# Fitting a nanobody to a bacterial nucleotidyltransferase domain

A phenylalanine sits on a helix of this bacterial nucleotidyltransferase domain-containing protein, with an arginine on one side and a leucine on the other. Here we follow a nanobody modelled against that patch, one substitution at a time. The structures and binding effects are all computed, and however plausible they look, none has been measured.

The target sequence: MNIDELKKRLQPVFKKHNIEKVILFGSFARGEASRRSDIDLILVQNTKLRFLDRYDDVLPSFSRALPEWDVDLLIYTPAELKKISNRHFIRQALKEGKVLYESQ

The starting nanobody: QVQLVESGGGLVQAGGSLRLSCAASESLSNIYAVGWFRQAPGPEREFVATIKWSSGDTYYRNSVKGRFTISRDNAKNTVYLQMNNMKPEDTAVYYCAANLRSDRNNGEGDLYWGQGTQVTVSS

Residues are numbered sequentially along each chain, without an antibody numbering scheme. At the start, the nanobody's CDR3 loop lies against the target's R50, F51 and L52, while its framework and CDR2 cover the target's Y55, D56 and L59. Each design is built on and compared with the baseline, the best sequence so far.

## Design 1: N99L

What happens when CDR3's N99 becomes leucine?

Result: N99L is predicted to bind worse, so the baseline stays. The asparagine rests against the target's R50 and L52 and hydrogen-bonds to the L52 backbone. Leucine is similar in size but cannot make that bond, a likely cost. The variant has no reliable pose in which to check.

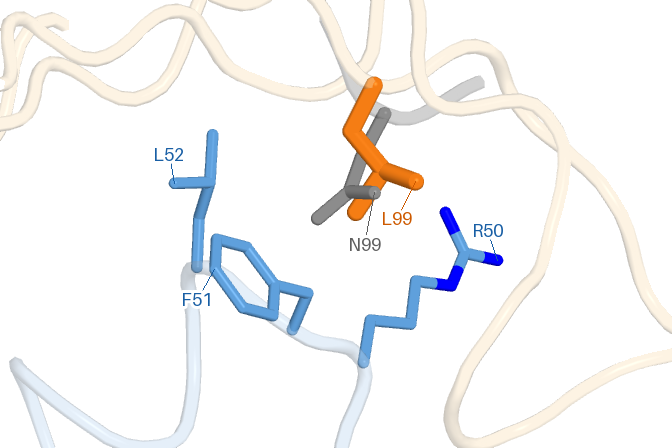
N99L near the target's R50, F51 and L52, with the old side chain in gray, the new one in orange and target residues in blue. Each close-up shows one of several predicted models, with close polar atoms joined by dashes; the text goes by what most predictions agree on, which may be fewer bonds.

## Design 2: N106D

How does aspartate compare with asparagine at CDR3 position 106?

Result: Predicted binding is about the same, and N106D is set aside. N106 uses its backbone to hydrogen-bond with the target's F51 and R54, whereas the aspartate only grazes the target's K48. Those bonds appear to be dispensable.

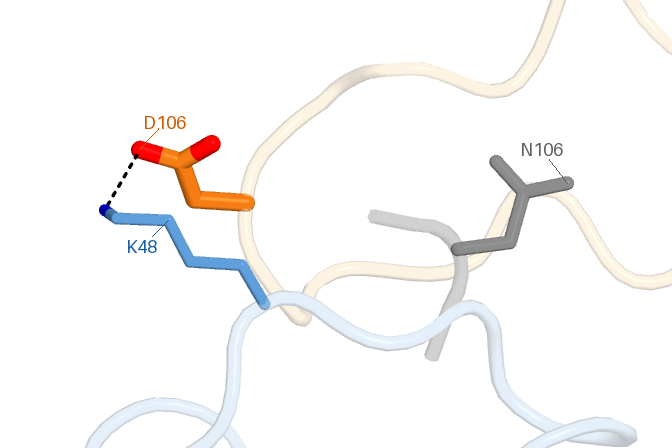
N106D near the target's K48, with the old binder laid onto the new pose.

## Design 3: G109E

What does a glutamate do in place of CDR3's G109?

Result: G109E is predicted to bind better and becomes the baseline. Neither residue keeps a steady contact with the target, so the contacts do not explain the gain. Replacing a flexible glycine may help the loop hold its shape, but that is conjecture.

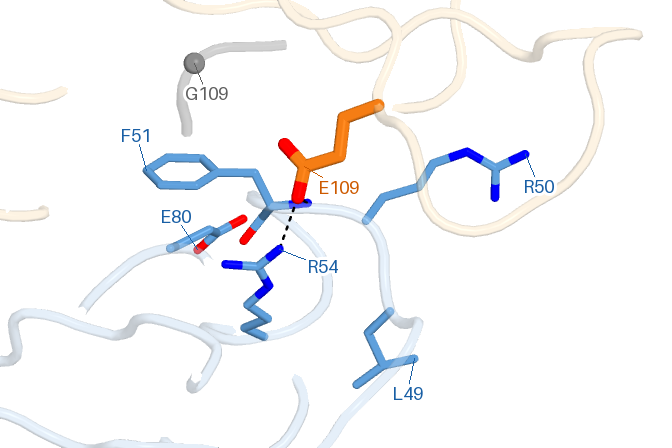
G109E and the target's L49, R50, F51, R54 and E80, with the old binder laid onto the new pose.

## Design 4: L111R

How does the nanobody fare with arginine at CDR3 position 111?

Result: It is predicted to bind more weakly, and leucine stays. L111 lies against the ring of the target's F51, while arginine finds no lasting partner. The nanobody's N62 gains contact with the target's D70, apparently too little to make up for the lost hydrophobic pairing.

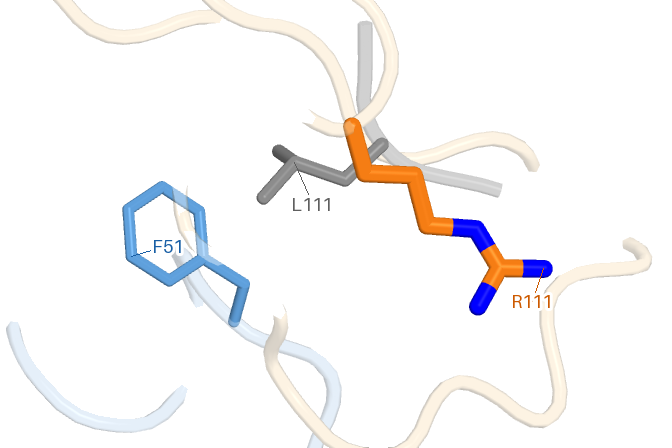
L111R beside the target's F51.

## Design 5: Y32S

What follows from shrinking CDR1's Y32 to serine?

Result: The design is predicted to bind more tightly, and Y32S joins G109E in the baseline. Tyrosine leans on the target's R50 and D53 and hydrogen-bonds to D53; serine hardly reaches either.

Elsewhere, the nanobody's R104 and N105 gain hydrogen bonds to the target's R50 and K48, and its N62 meets the target's S63, although its F37 loses touch with the target's F51 and Y55. Removing the ring may let the nanobody settle differently.

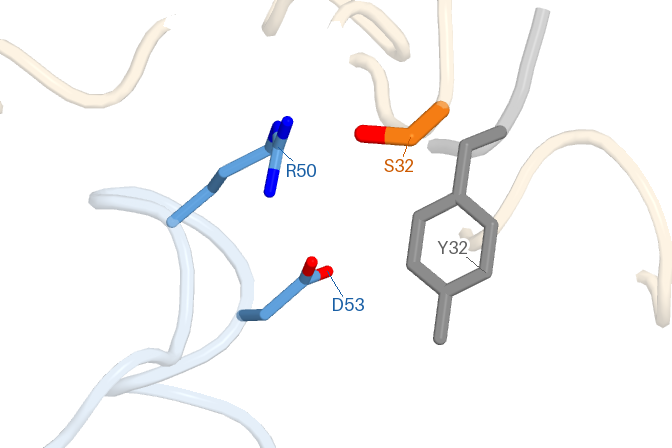
Y32S beside the target's R50 and D53.

## Design 6: G35N

What is the effect of asparagine at CDR1 position 35?

Result: G35N is predicted to bind far worse and is dropped. The glycine just brushes the target's L52, and with asparagine no dependable pose emerges. Glycine's lack of a side chain probably leaves room that L52 or neighbouring nanobody residues need.

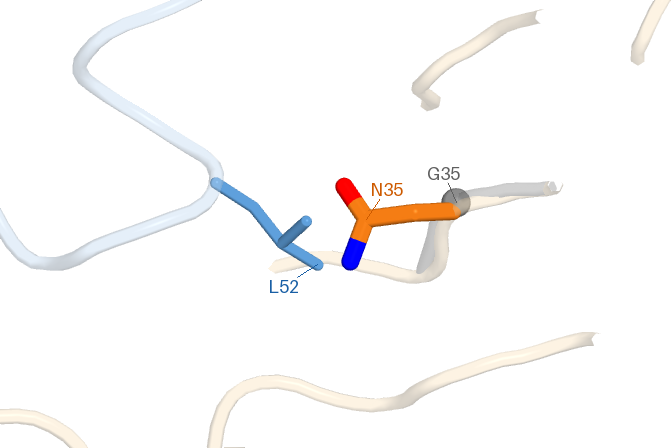
G35N near the target's L52, with the variant laid onto the earlier design's pose.

## Design 7: N99E

And if CDR3's N99 becomes glutamate?

Result: N99E is predicted to bind better and is carried forward. In the current baseline, asparagine only rests against the target's L52. The longer glutamate lies along R50, F51 and L52 and hydrogen-bonds to the backbone of both F51 and L52.

A carboxylate is a good acceptor for backbone NH groups, which leucine could not satisfy. That benefit seems to outweigh the like charge of the target's nearby D53 and a lost bond between the nanobody's R104 and the target's R50.

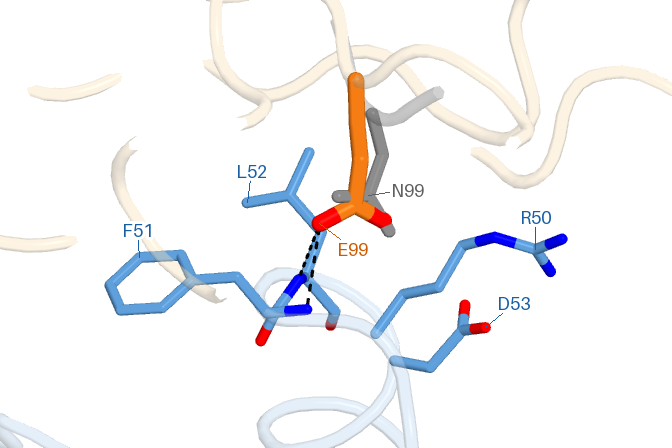
N99E with the target's R50, F51, L52 and D53.

## Design 8: E108G

What comes of swapping CDR3's E108 for glycine?

Result: Much weaker binding is predicted, so E108 stays. The glutamate does double duty, lying against the target's F51 and forming a salt bridge with its R87. Glycine loses the bridge, scarcely meets F51 and may also loosen the loop. New contacts elsewhere with the target's R50 and E80 do not compensate.

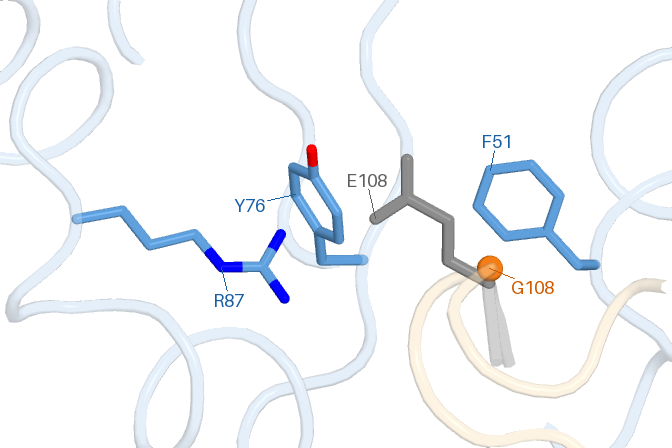
E108G with the target's F51, Y76 and R87.

## Design 9: L111V

How does valine compare with leucine at CDR3 position 111?

Result: L111V is predicted to bind worse and is not kept. Leucine now touches both F51 and L52 on the target, but the shorter valine reaches only F51. Even though the nanobody's T50 picks up L52, the outcome suggests that reach matters here as well as hydrophobicity.

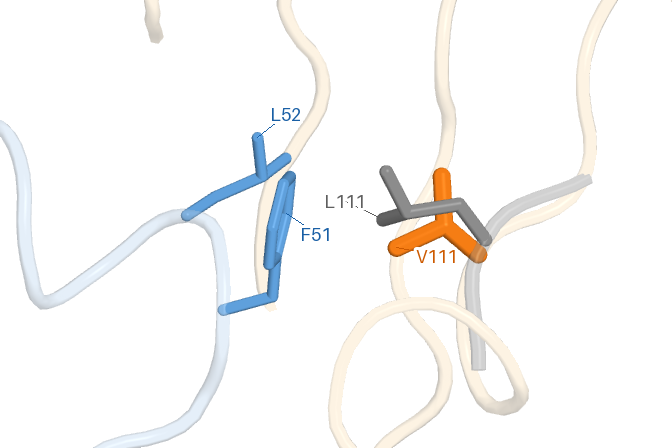
L111V beside the target's F51 and L52.

## Design 10: N105E

What does glutamate do in place of CDR3's N105?

Result: The prediction shows little change in binding, and the baseline stands. Asparagine hydrogen-bonds to the backbone of the target's K48 and L49, while glutamate only skims T47 and K48. The nanobody gains contacts with the target's R50 and F51, which may balance the loss.

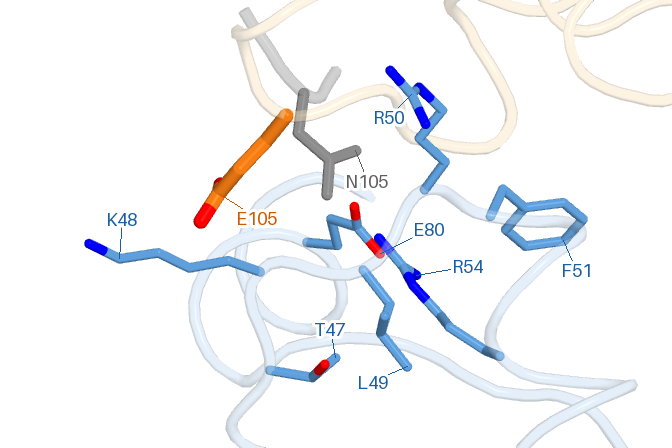
N105E near the target's T47, K48, L49 and neighbouring residues.

## Design 11: G107N

What happens with asparagine at CDR3 position 107?

Result: G107N is predicted to bind about as well as the baseline and is not adopted. Glycine sits at the fringe of the target's F51, R54 and E80, and asparagine settles against E80. The nanobody's N106 gains a backbone bond to the target's F51 while its E99 loses side-chain packing there, in what looks like an even trade.

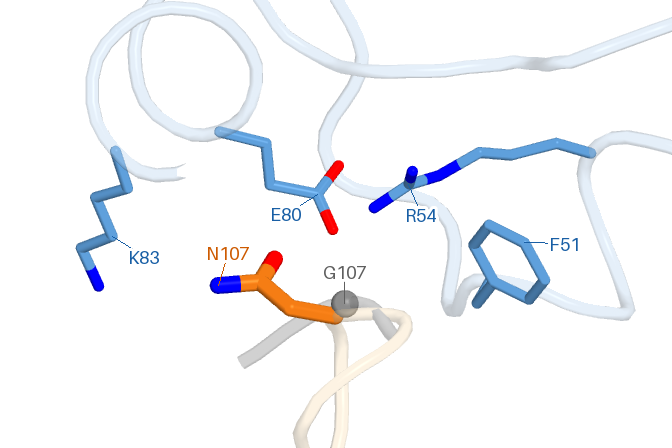
G107N with the target's F51, R54, E80 and K83.

## Design 12: L111Q

What about glutamine for CDR3's L111?

Result: This design is predicted to bind far more weakly, and leucine is retained. No trustworthy pose is found. Glutamine would put a polar amide where leucine covers the target's F51 and L52, and those oily side chains offer it no hydrogen-bonding partner, which may explain the drop.

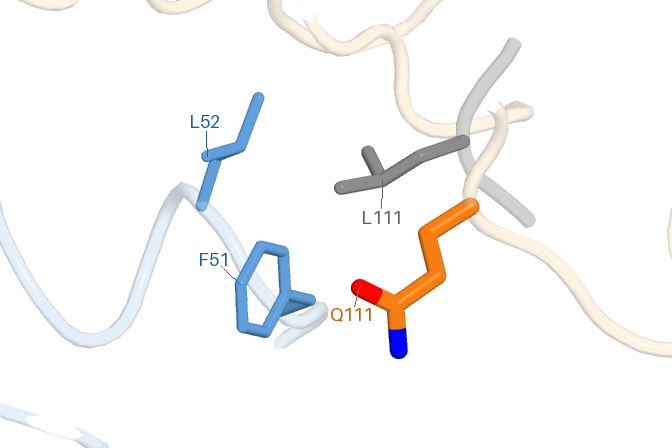
L111Q beside the target's F51 and L52.

## Design 13: N106P

How does CDR3 respond to proline at position 106?

Result: Predicted binding is essentially unchanged, so the baseline holds. N106 now only grazes the target's E80. Proline lies against the target's R50 and makes a backbone hydrogen bond with F51, but the nanobody's N105 loses its bonds to the target's K48 and L49. As with aspartate, contacts shift without a clear benefit.

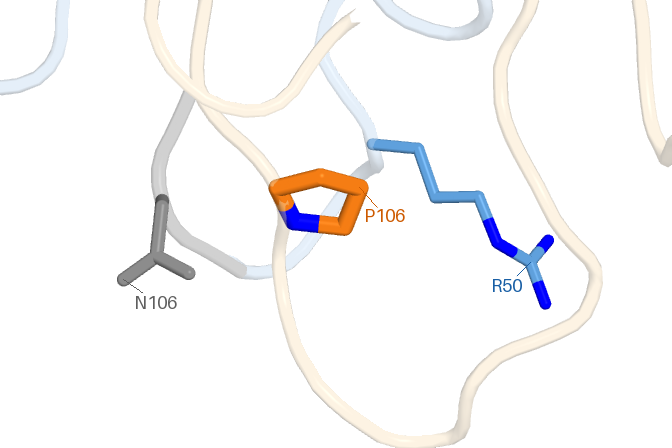
N106P beside the target's R50.

## Design 14: L100D

What does trading CDR3's L100 for aspartate do?

Result: L100D is predicted to bind neither better nor worse and is left behind. Both side chains make only glancing contact with the target's R50, and the aspartate forms no salt bridge to it. The position seems too peripheral for its chemistry to count for much.

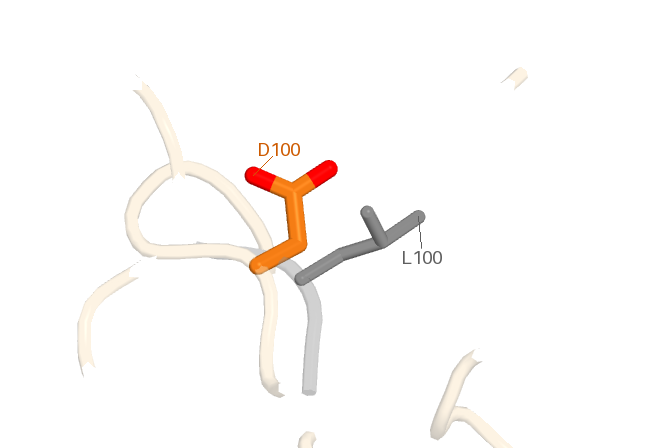
L100D, with no target residue close enough to be drawn.

## Design 15: G35L

How does leucine fare at CDR1 position 35?

Result: The nanobody is predicted to bind much worse, and G35 stays. Leucine might seem a natural partner for the target's L52, which the glycine only brushes, yet the model finds no convincing pose. With polar and hydrophobic replacements both costly, lack of space is the simplest inference.

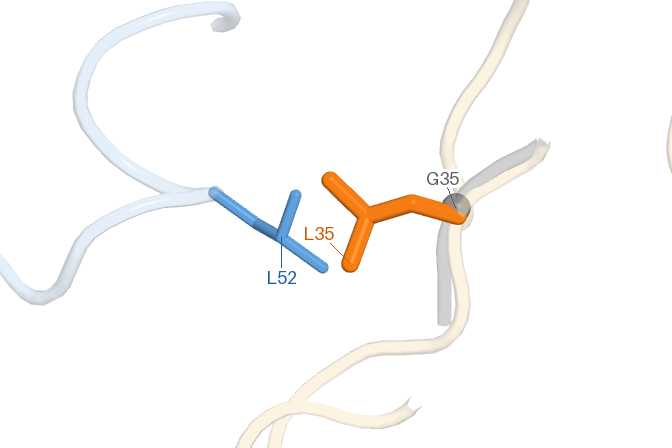
G35L near the target's L52, with the variant laid onto the earlier design's pose.

## Design 16: G107E

What if CDR3's G107 becomes glutamate?

Result: G107E is predicted to bind far more weakly and is discarded. Glycine's light contacts with the target's F51, R54 and E80 disappear, and glutamate makes no steady ones. The nanobody's N105 and N62 also lose hydrogen bonds to the target's backbone. Since neutral asparagine is tolerated beside E80, charge repulsion or the extra length may be responsible.

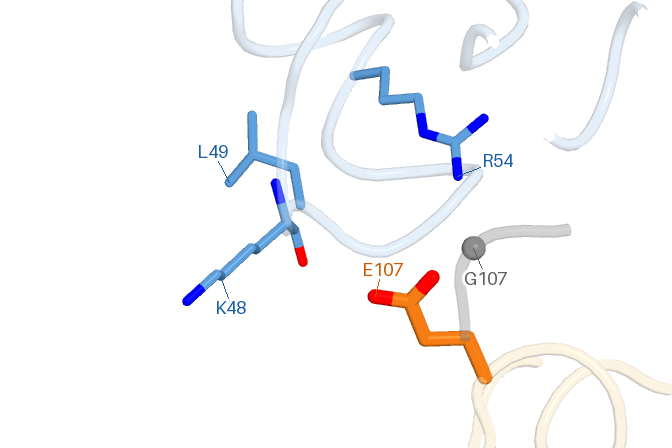
G107E and the target's K48, L49 and R54, with the old binder laid onto the new pose.

## Design 17: S32F

What does phenylalanine do at CDR1 position 32?

Result: S32F is predicted to bind worse, so serine remains. Where serine hardly meets the target's R50, the ring presses against R50 and D53, much as tyrosine did. Meanwhile the nanobody's E99 loses its packing against the target's F51. Both aromatics trail serine, suggesting that bulk here hinders the fit of CDR3.

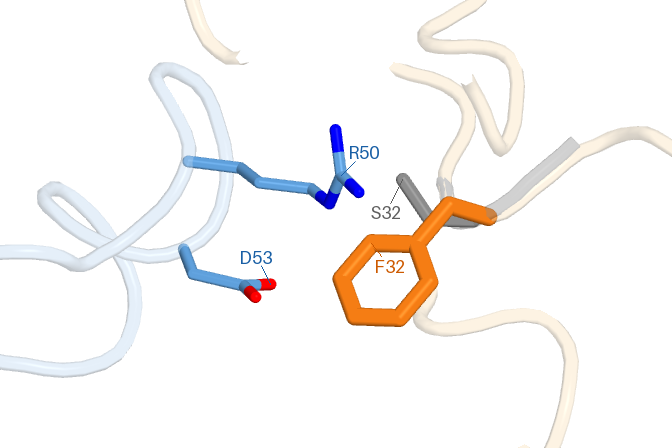
S32F beside the target's R50 and D53.

## Design 18: L111R

How does arginine at CDR3 position 111 behave now that the baseline includes Y32S and N99E?

Result: It is predicted to bind far worse, and the baseline is unchanged. Arginine touches the target's F51 and forms a salt bridge with E80, but gives up leucine's contact with L52. The nanobody's E108 also leaves the target's F51 and R87 for K83. The new charge pairs seem a poor exchange for the original arrangement.

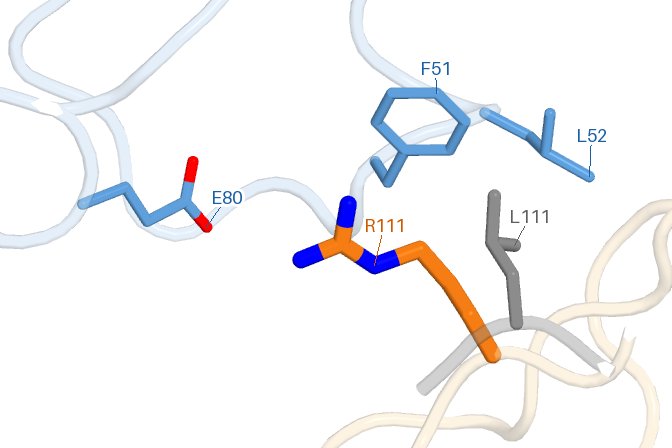
L111R with the target's F51, L52 and E80.

## What this target wants from a binder

The best design is Y32S/N99E/G109E, which has a confidently modelled interface and is predicted to bind far better than the starting nanobody.

Its sequence: QVQLVESGGGLVQAGGSLRLSCAASESLSNISAVGWFRQAPGPEREFVATIKWSSGDTYYRNSVKGRFTISRDNAKNTVYLQMNNMKPEDTAVYYCAAELRSDRNNGEEDLYWGQGTQVTVSS

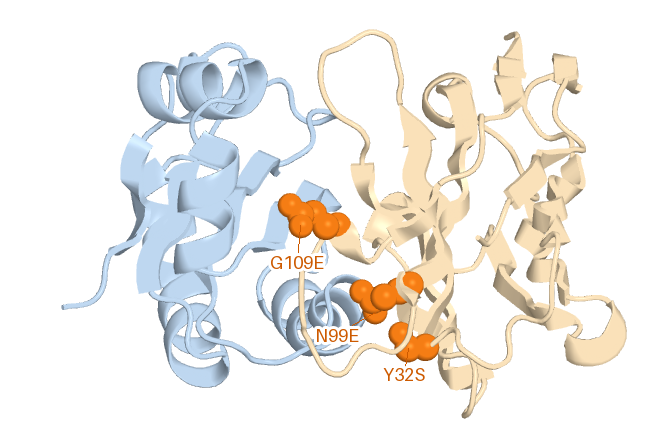
The final complex, with the target in pale blue, the binder in pale orange and the side chains that differ from the start as orange spheres.

The predictions favor a close fit around the target's F51 and L52. On the nanobody, that means a glutamate at 99 to hydrogen-bond with their backbone, a leucine at 111 to cover both side chains, and a glutamate at 108 to touch F51 while pairing with the target's R87. Glutamate also beats glycine at 109, for reasons the contacts leave open.

Around this core, the nanobody's F47 meets the target's Y55 and L59, its K52 pairs with the target's D56, and its R61 pairs with the target's D38 and D70. These positions were never varied, so their importance is untested.

The predictions also favor leaving room in CDR1, with serine at 32 and glycine at 35. They disfavor aromatics at 32, added bulk at 35, leucine at 99, glutamate at 107, glycine at 108, and shorter, polar or charged residues at 111. Nanobody positions 100, 105 and 106 tolerate the substitutions tried but gain nothing from them.